# A nanobody against a glutaredoxin family protein

The surface this nanobody covers is made of helices and adjoining loops, where leucines, a proline and a phenylalanine lie among acidic side chains, histidines, a glutamine and a lysine. It belongs to a glutaredoxin family protein from Gammaproteobacteria.

Target sequence: MKALQLMVREGCHLCDEFEDLLEHHPLGSQFELERVVINNRADLEALYGTKVPVLLGESSEICHYFIDQKALKEYLLSA

Starting nanobody: EVQLVESGGGLVQAGGSLRLSCVASGIDISDDTLAWYRQPPGNERDWVATIYEEITRYADSVKGRFTVSRDNAKNTLYLQMNSLEPEDTATYYCWDSSAAIWGQGTLVTVSS

Predicted starting complex, target first:
């Protein structure tokens, strides 16, 4: 079971669609998703504020704005 | 000029079957996650099924009755709907992950 974090901003339609995709993703049994709202968290706003939605693995970014299905699959298959 | 066009909707009696198609143009959907949603009259749009490669997921309300599939050579997503119930009456939409776009919808009406 791999960990994923999705950095989002409230009121972001692209973020909502990305999250919905992950909640219903066919590979969803292989990951646990934590939704992280960056609104009013200065450290997260500085890192991610212009990039949301940002999908993070344990050690690095997988993709941002739009899902990269291949990058996600490669992360889930990694040791 | 990216488009998704749904077709195959219509009127069917309860217990019947329909097959919906969603043809994509302007994009190649081969490596995408694709989904079907439906909007019952007067209600919000609900998730129905998702497919990535050969792996599928279904909403509990349709599991065992509906089958999602794809034909990458035809750039087309399908939804086979069996054992239809009046509660399946809705406009059905397809969605593609790479362009984050929706089709225009096809109406399915299931009579009792």
């Amino acid at each position: 079971m791999k960990a994923l974090q999705l950095m989002v901003r409230e009121g972001c339609h692209l973020c909502d669609e990305f999250e919905d995709l992950l909640e219903h993703h066919p590979l969803g049994s292989q990951f646990e998703l934590e939704r992280v709202v960056i609104n009013n968290r200065a450290d997260l706003e500085a890192l991610y504020g212009t990039k949301v939605p940002v999908l993070l693995g344990e050690s690095s970014e997988i993709c941002h704005y739009f899902i990269d299905q291949k990058a996600l699959k490669e992360y889930l298959l990694s040791a | 000029e990216v488009q998704l066009v749904e077709s195959g909707g219509g009127l069917v009696q309860a217990g019947g079957s329909l097959r919906l198609s969603c043809v994509a143009s302007g994009i190649d959907i081969s490596d995408d996650t694709l989904a079907w949603y439906r909007q019952p009259p007067g209600n919000e749009r609900d998730w129905v099924a998702t497919i990535y490669e050969e792996i599928t997921r279904y909403a509990d309300s349709v599991k065992g009755r509906f089958t999602v599939s794809r034909d990458n050579a035809k750039n087309t997503l399908y939804l086979q709907m069996n054992s239809l119930e009046p509660e399946d009456t809705a406009t059905y939409y397809c969605w593609d992950s790479s362009a984050a776009i929706w089709g225009q919808g096809t109406l399915v009406t299931v009579s009792s």

All structures and binding effects described here are computed predictions, not measurements. Numbering runs sequentially along each chain rather than by an antibody scheme. Each candidate is made from, and compared with, the best design so far, called the incumbent. Replacements are always in the binder.

## R57->K

The R57->K variant is predicted to bind more strongly than the starting design, and becomes the incumbent. In CDR2, arginine hydrogen-bonds to the backbone of target E23 and H25 and lies against H24, H25 and P26. Lysine keeps only the E23 bond and H24 contact, while framework Y37 gains packing against target D20. The contacts do not clearly explain the gain.

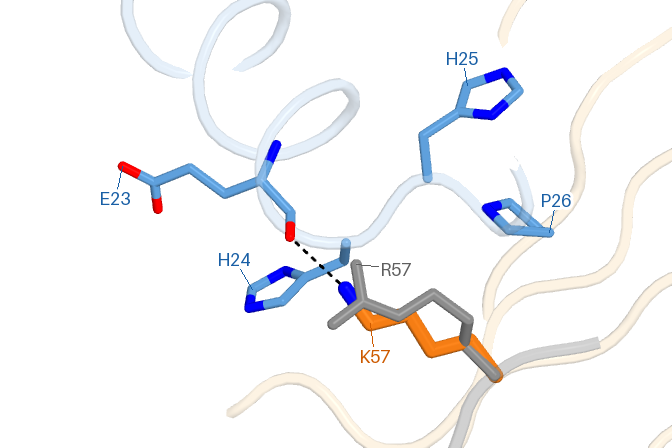
R57->K beside target E23, H24, H25 and P26, with the old side chain gray, the new one orange and target residues blue. In every panel, a dashed line is a polar contact in that particular model; the text goes by what most predictions agree on, which may be fewer bonds.

## T33->S, Y52->L, S97->I

After T33->S, Y52->L and S97->I, the interface is predicted to be far less stable, with no reliable placement of the binder. In the incumbent, all three positions meet target Q69, with T33 (CDR1) and S97 (CDR3) hydrogen-bonding to it. Disturbing them together may undo that arrangement.

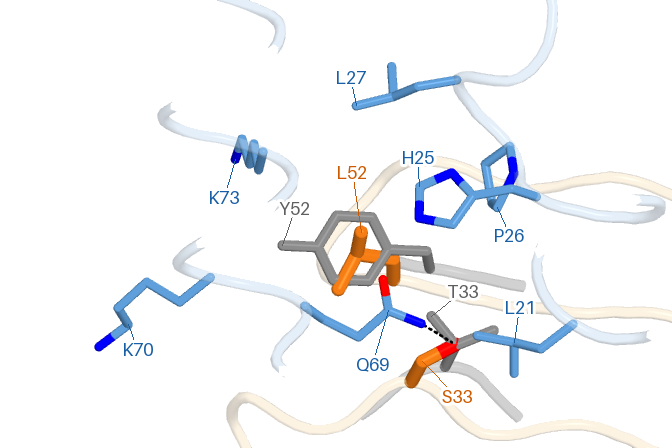
Y52->L and T33->S near target L21, P26 and Q69.

## I55->V, S97->G, A100->V

The candidate with I55->V, S97->G and A100->V behaves as an improved binder in the model and is carried forward. V55 still rests on target P26. Glycine gives up the bond to target Q69, which binder S98 now supplies. In CDR3, V100 extends alanine's contact with target F66 to L14 and E17. That extra burial may help, but no replacement is isolated.

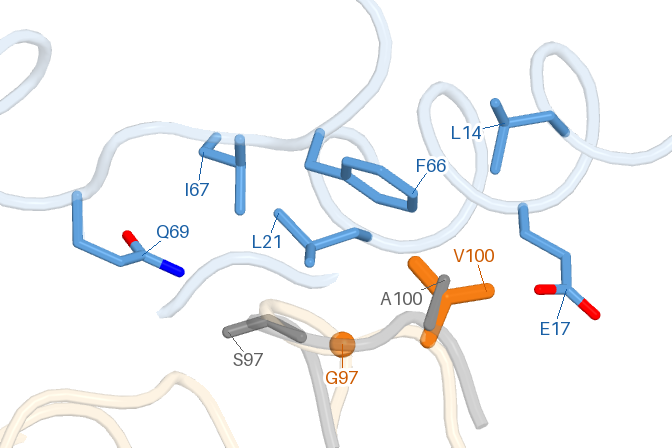
A100->V and S97->G near target L14, E17, L21 and F66.

## Y52->H, S98->E, A99->G

The computed effect of Y52->H, S98->E and A99->G is strongly unfavorable, and the binder's position becomes uncertain. Histidine shrinks the ring that spans target H25, P26, L27 and Q69, while glutamate puts a charge in place of the hydroxyl bonded to Q69. Binder A99 has no steady contact to lose.

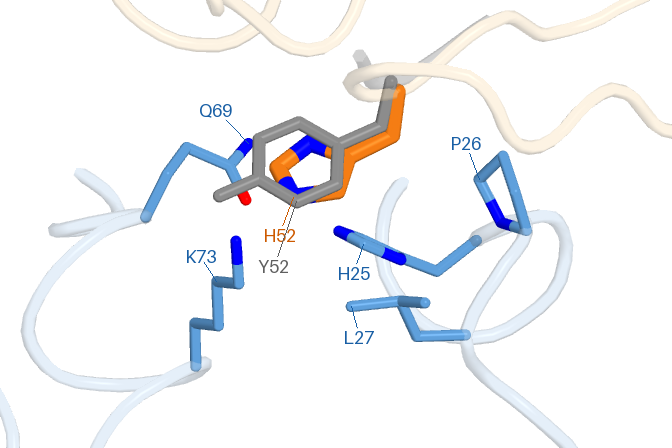
Y52->H overlaid on the earlier pose, near target H25, P26, L27 and Q69.

## D31->S, T50->L, G97->W

With D31->S, T50->L and G97->W, binding is expected to be much weaker; no dependable complex emerges. D31 is peripheral, but leucine cannot reproduce T50's hydrogen bond to the target H24 backbone. Tryptophan may also crowd target L21 and I67, which glycine only grazes.

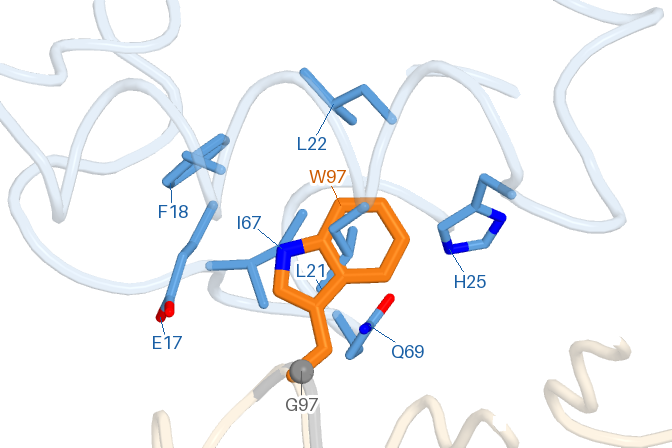
G97->W overlaid on the earlier pose, near target L21, I67 and Q69.

## T50->I, E53->R, A99->G

The modelled interface after T50->I, E53->R and A99->G is far less stable, and its geometry is unresolved. Isoleucine removes the hydroxyl at position 50. Arginine replaces the acid paired with target K73, plausibly turning attraction into repulsion.

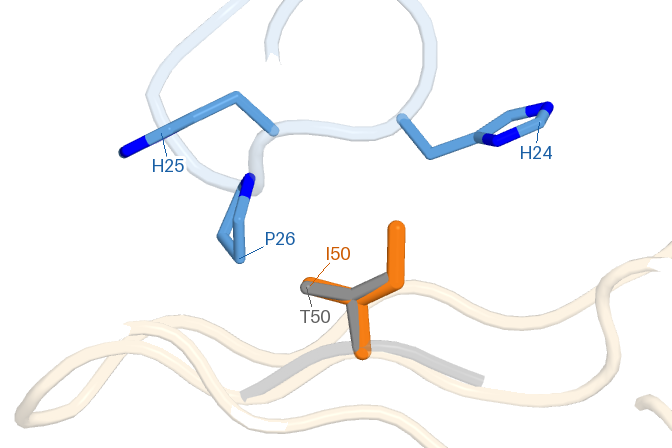
T50->I overlaid on the earlier pose, near target H24, H25 and P26.

## T56->D, W95->Y, G97->F

The T56->D, W95->Y and G97->F candidate is predicted to be a severely compromised binder. Position 56 stays marginal. F97 reaches target L21, but Y95 loses tryptophan's hold on E17 and L21. Binder S98 also releases Q69, and V100 leaves L14 and E17. The new ring apparently cannot compensate for a loosened CDR3.

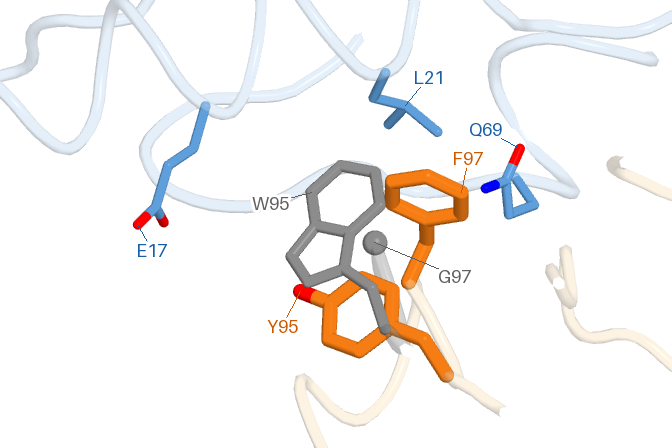
G97->F and W95->Y near target E17, L21 and Q69.

## T33->D, T56->I, S98->I

Together, T33->D, T56->I and S98->I have a heavily unfavorable predicted effect, leaving no trustworthy binding mode. T33 touches target L21 and bonds to H25 and Q69, so aspartate would bring charge beside a leucine. I98 cannot keep serine's side-chain bond to Q69, and position 56 only skims P26.

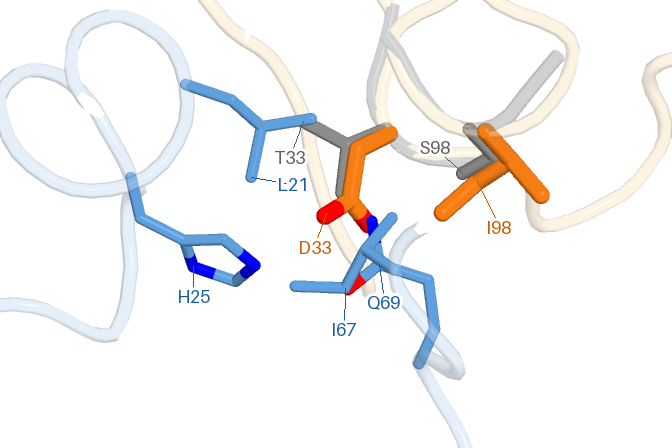
T33->D and S98->I overlaid on the earlier pose, near target L21, H25, I67 and Q69.

## Y52->L, S98->N, V100->F

The variant carrying Y52->L, S98->N and V100->F is predicted to bind more weakly than the incumbent. N98 keeps the bond to target Q69 and adds I67, while F100 adds F18. However, L52 loses target H25 and L27, and binder Y37 loses its bond to D20. These losses may outweigh the added packing.

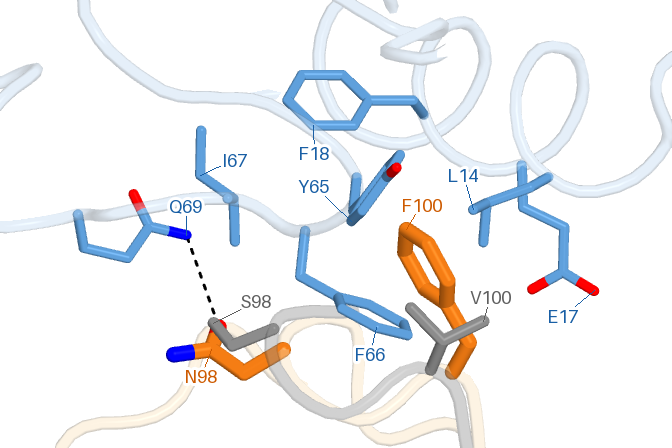
V100->F and S98->N near target L14, F18, F66, I67 and Q69.

## Y52->R, E53->R, W95->F

Y52->R, E53->R and W95->F give a much less stable predicted interface, with no settled orientation. Adjacent arginines would face target K73 in place of a salt bridge, and phenylalanine offers target E17 and L21 less surface than tryptophan.

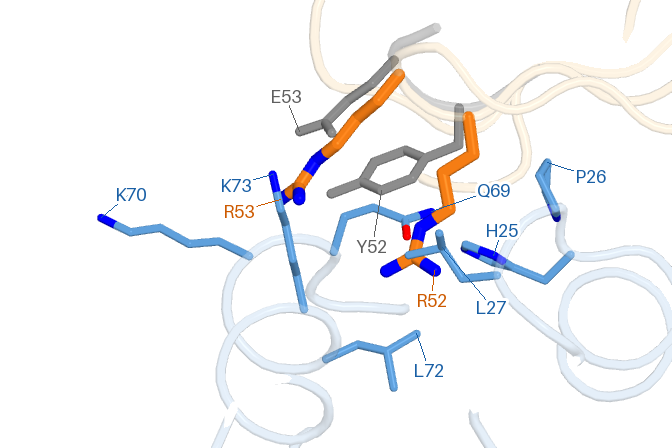
Y52->R and E53->R overlaid on the earlier pose, near target P26, Q69 and K73.

## G97->Y

G97->Y behaves as a poorer binder in the model. Tyrosine bonds to target D20 and lies against D20 and L21, but binder W95 loses L21, S98 loses Q69 and V100 loses L14. Because this replacement stands alone, it suggests that a large ring here gains contacts by displacing its neighbors.

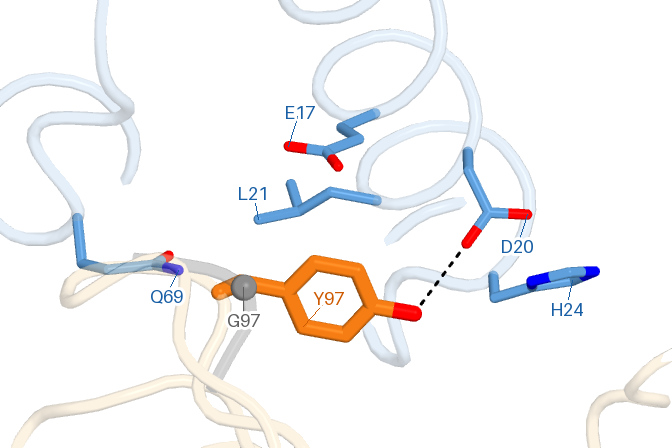
G97->Y near target E17, D20, L21 and Q69.

## T33->A, K57->Y, V100->A

For T33->A, K57->Y and V100->A, the predicted effect is sharply unfavorable, and the binder cannot be placed with confidence. A33 lacks the hydroxyl that meets target H25 and Q69, Y57 lacks the amine suited to the E23 backbone, and A100 has less reach. Their shares cannot be separated.

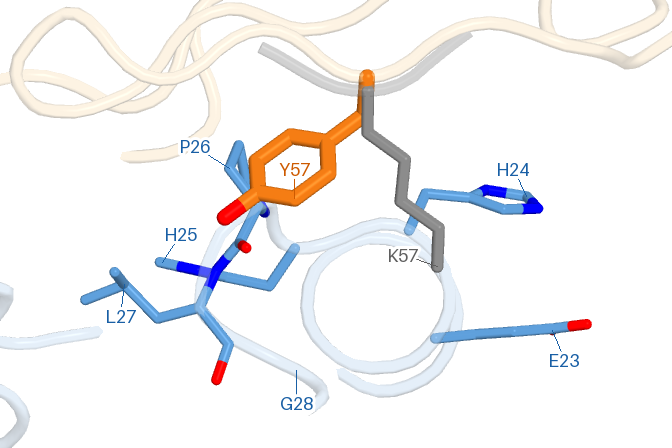
K57->Y overlaid on the earlier pose, near target E23, H24, H25 and P26.

## T33->S, Y52->W, G97->R

The T33->S, Y52->W and G97->R variant is expected to bind far more weakly, and yields no convincing complex. Serine trims a side chain that touches target L21, tryptophan enlarges the ring beside P26, and arginine brings bulk and charge toward L21 and I67. Crowding is a possible cause.

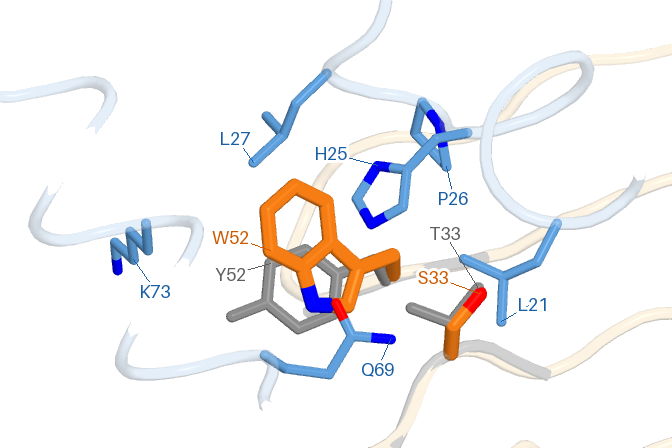
Y52->W and T33->S overlaid on the earlier pose, near target L21, P26, L27 and Q69.

## I51->R, G97->A, V100->G

After I51->R, G97->A and V100->G, the modelled interface is more stable, and this candidate becomes the incumbent. A97 sets a methyl group against target L21, plausibly filling space without crowding. Position 51 still only brushes P26. G100 surrenders most of valine's packing, and binder T50 loses its bond to the H24 backbone, so the contacts explain the gain only partly.

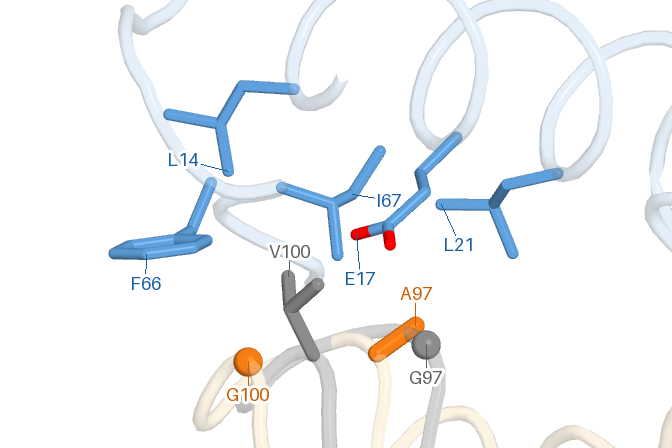
V100->G and G97->A near target L14, E17, L21 and F66.

## T33->V, Y52->D, V55->I

The candidate with T33->V, Y52->D and V55->I is predicted to be a greatly improved binder and takes over as incumbent. D52 abandons tyrosine's packing on target H25, P26 and L27, but hydrogen-bonds to Q69 and forms a salt bridge with K73. V33 exchanges threonine's hydrogen bonds and L21 contact for packing on target I67 and Q69, while I55 stays on P26. Positions 33 and 52 may cooperate, one taking over the polar role the other drops.

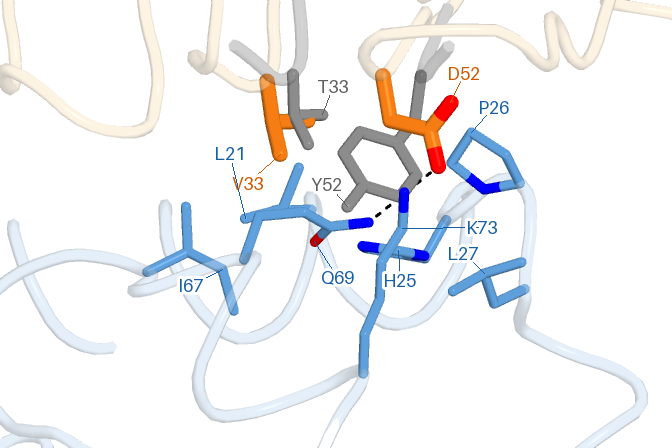
Y52->D and T33->V near target P26, I67, Q69 and K73.

## R51->I, D52->Y, E54->D

The computed effect of R51->I, D52->Y and E54->D is markedly unfavorable. Tyrosine leans on target Q69 and K73 without the hydrogen bond or salt bridge. Binder V33 loses I67, although T50 regains the H24 backbone. Positions 51 and 54 hardly meet the target, which points to the loss of D52 without proving it responsible.

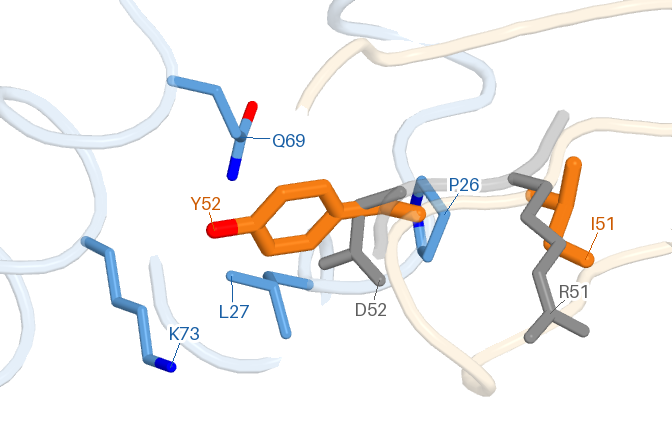
D52->Y and R51->I near target P26, L27, Q69 and K73.

## D31->L

The D31->L variant is expected to bind on par with the incumbent, which is retained. Either CDR1 side chain only skirts target Q69, so exchanging charge for hydrophobicity seems to matter little here.

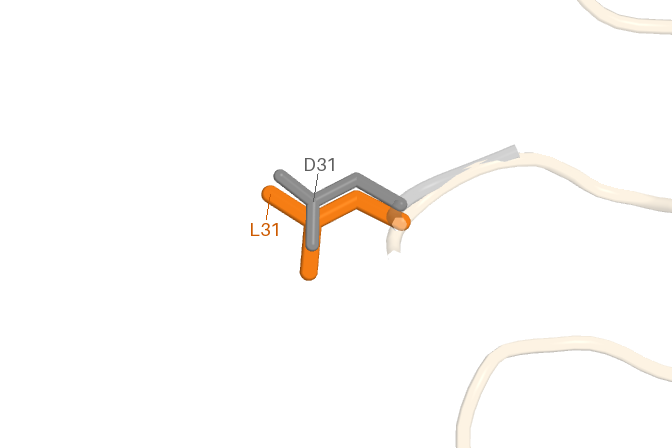
D31->L, with no target residue close enough to be drawn.

## D52->E, K57->P, A97->V

With D52->E, K57->P and A97->V, the predicted interface is far less stable and has no well-defined arrangement. Glutamate lengthens the acid fitted to target Q69 and K73. Proline removes the amine near the E23 backbone and constrains CDR2, while valine adds bulk against L21. Any of these could contribute.

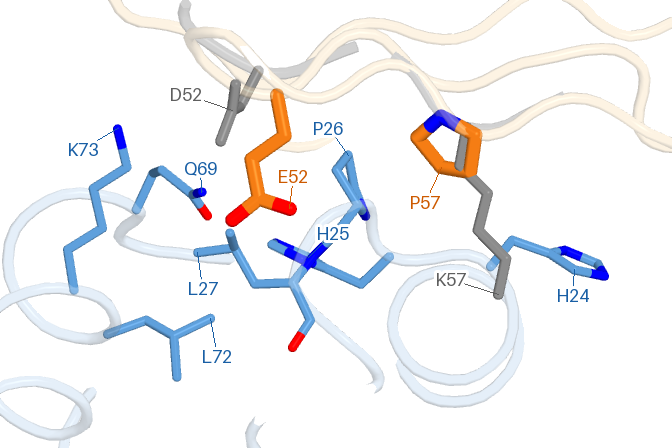
D52->E and K57->P overlaid on the earlier pose, near target H24, Q69 and K73.

## D52->E, I55->K, S98->R

D52->E, I55->K and S98->R produce a badly compromised binder in the model, again without a credible docking position. Lysine replaces the hydrophobic partner of target P26, and arginine enlarges a residue that only brushes F66 and I67. The recurrence of E52 suggests that length matters as well as charge, though it is never tested alone.

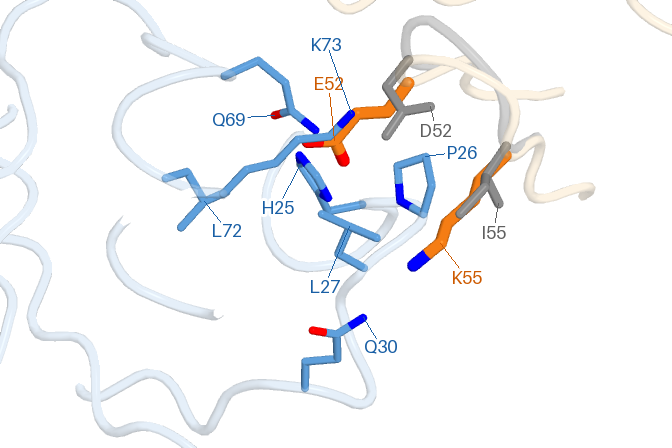
D52->E and I55->K overlaid on the earlier pose, near target P26, Q69 and K73.

## What the target asks of a binder

The best design overall is the one made by T33->V, Y52->D and V55->I. It has a confidently modelled interface and is predicted to bind far better than the start, from which it differs by T33->V, I51->R, Y52->D, R57->K, S97->A and A100->G.

Final sequence: EVQLVESGGGLVQAGGSLRLSCVASGIDISDDVLAWYRQPPGNERDWVATRDEEITKYADSVKGRFTVSRDNAKNTLYLQMNSLEPEDTATYYCWDASAGIWGQGTLVTVSS

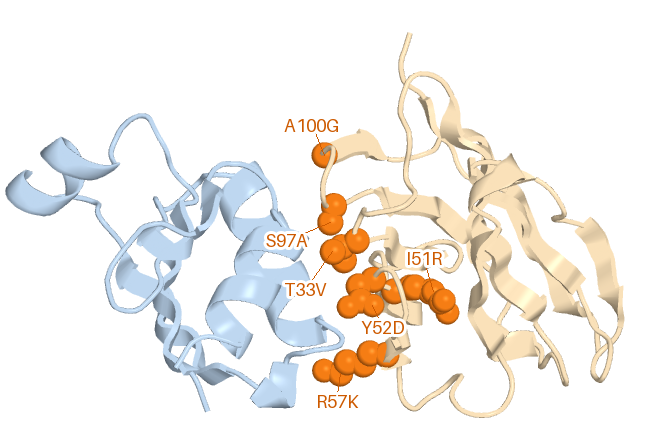
The final complex, with the target pale blue, the binder pale orange and side chains that differ from the start as orange spheres.

The predictions favor acids facing target K73: a short aspartate at binder position 52, which also bonds to Q69, and glutamate at 53. Beside them, a compact V33 covers target I67 and Q69. Along the target's loop, binder T50 and an aliphatic residue at 55 cover P26, W47 and K57 meet H24, and K57 bonds to the E23 backbone.

On the neighboring helix, the predictions favor a large W95 against target E17 and L21, with a small alanine at 97 beside it. Framework Y37 and W102 hydrogen-bond to target D20 and E17, respectively. Binder position 31 appears tolerant, and position 100 needs no bulky side chain.

The clearest thing to avoid is a large ring at 97. On the weaker evidence of combined replacements, the predictions also disfavor positive charge facing target K73, a longer acid at 52, larger hydrophobic residues at 50 and smaller rings at 95.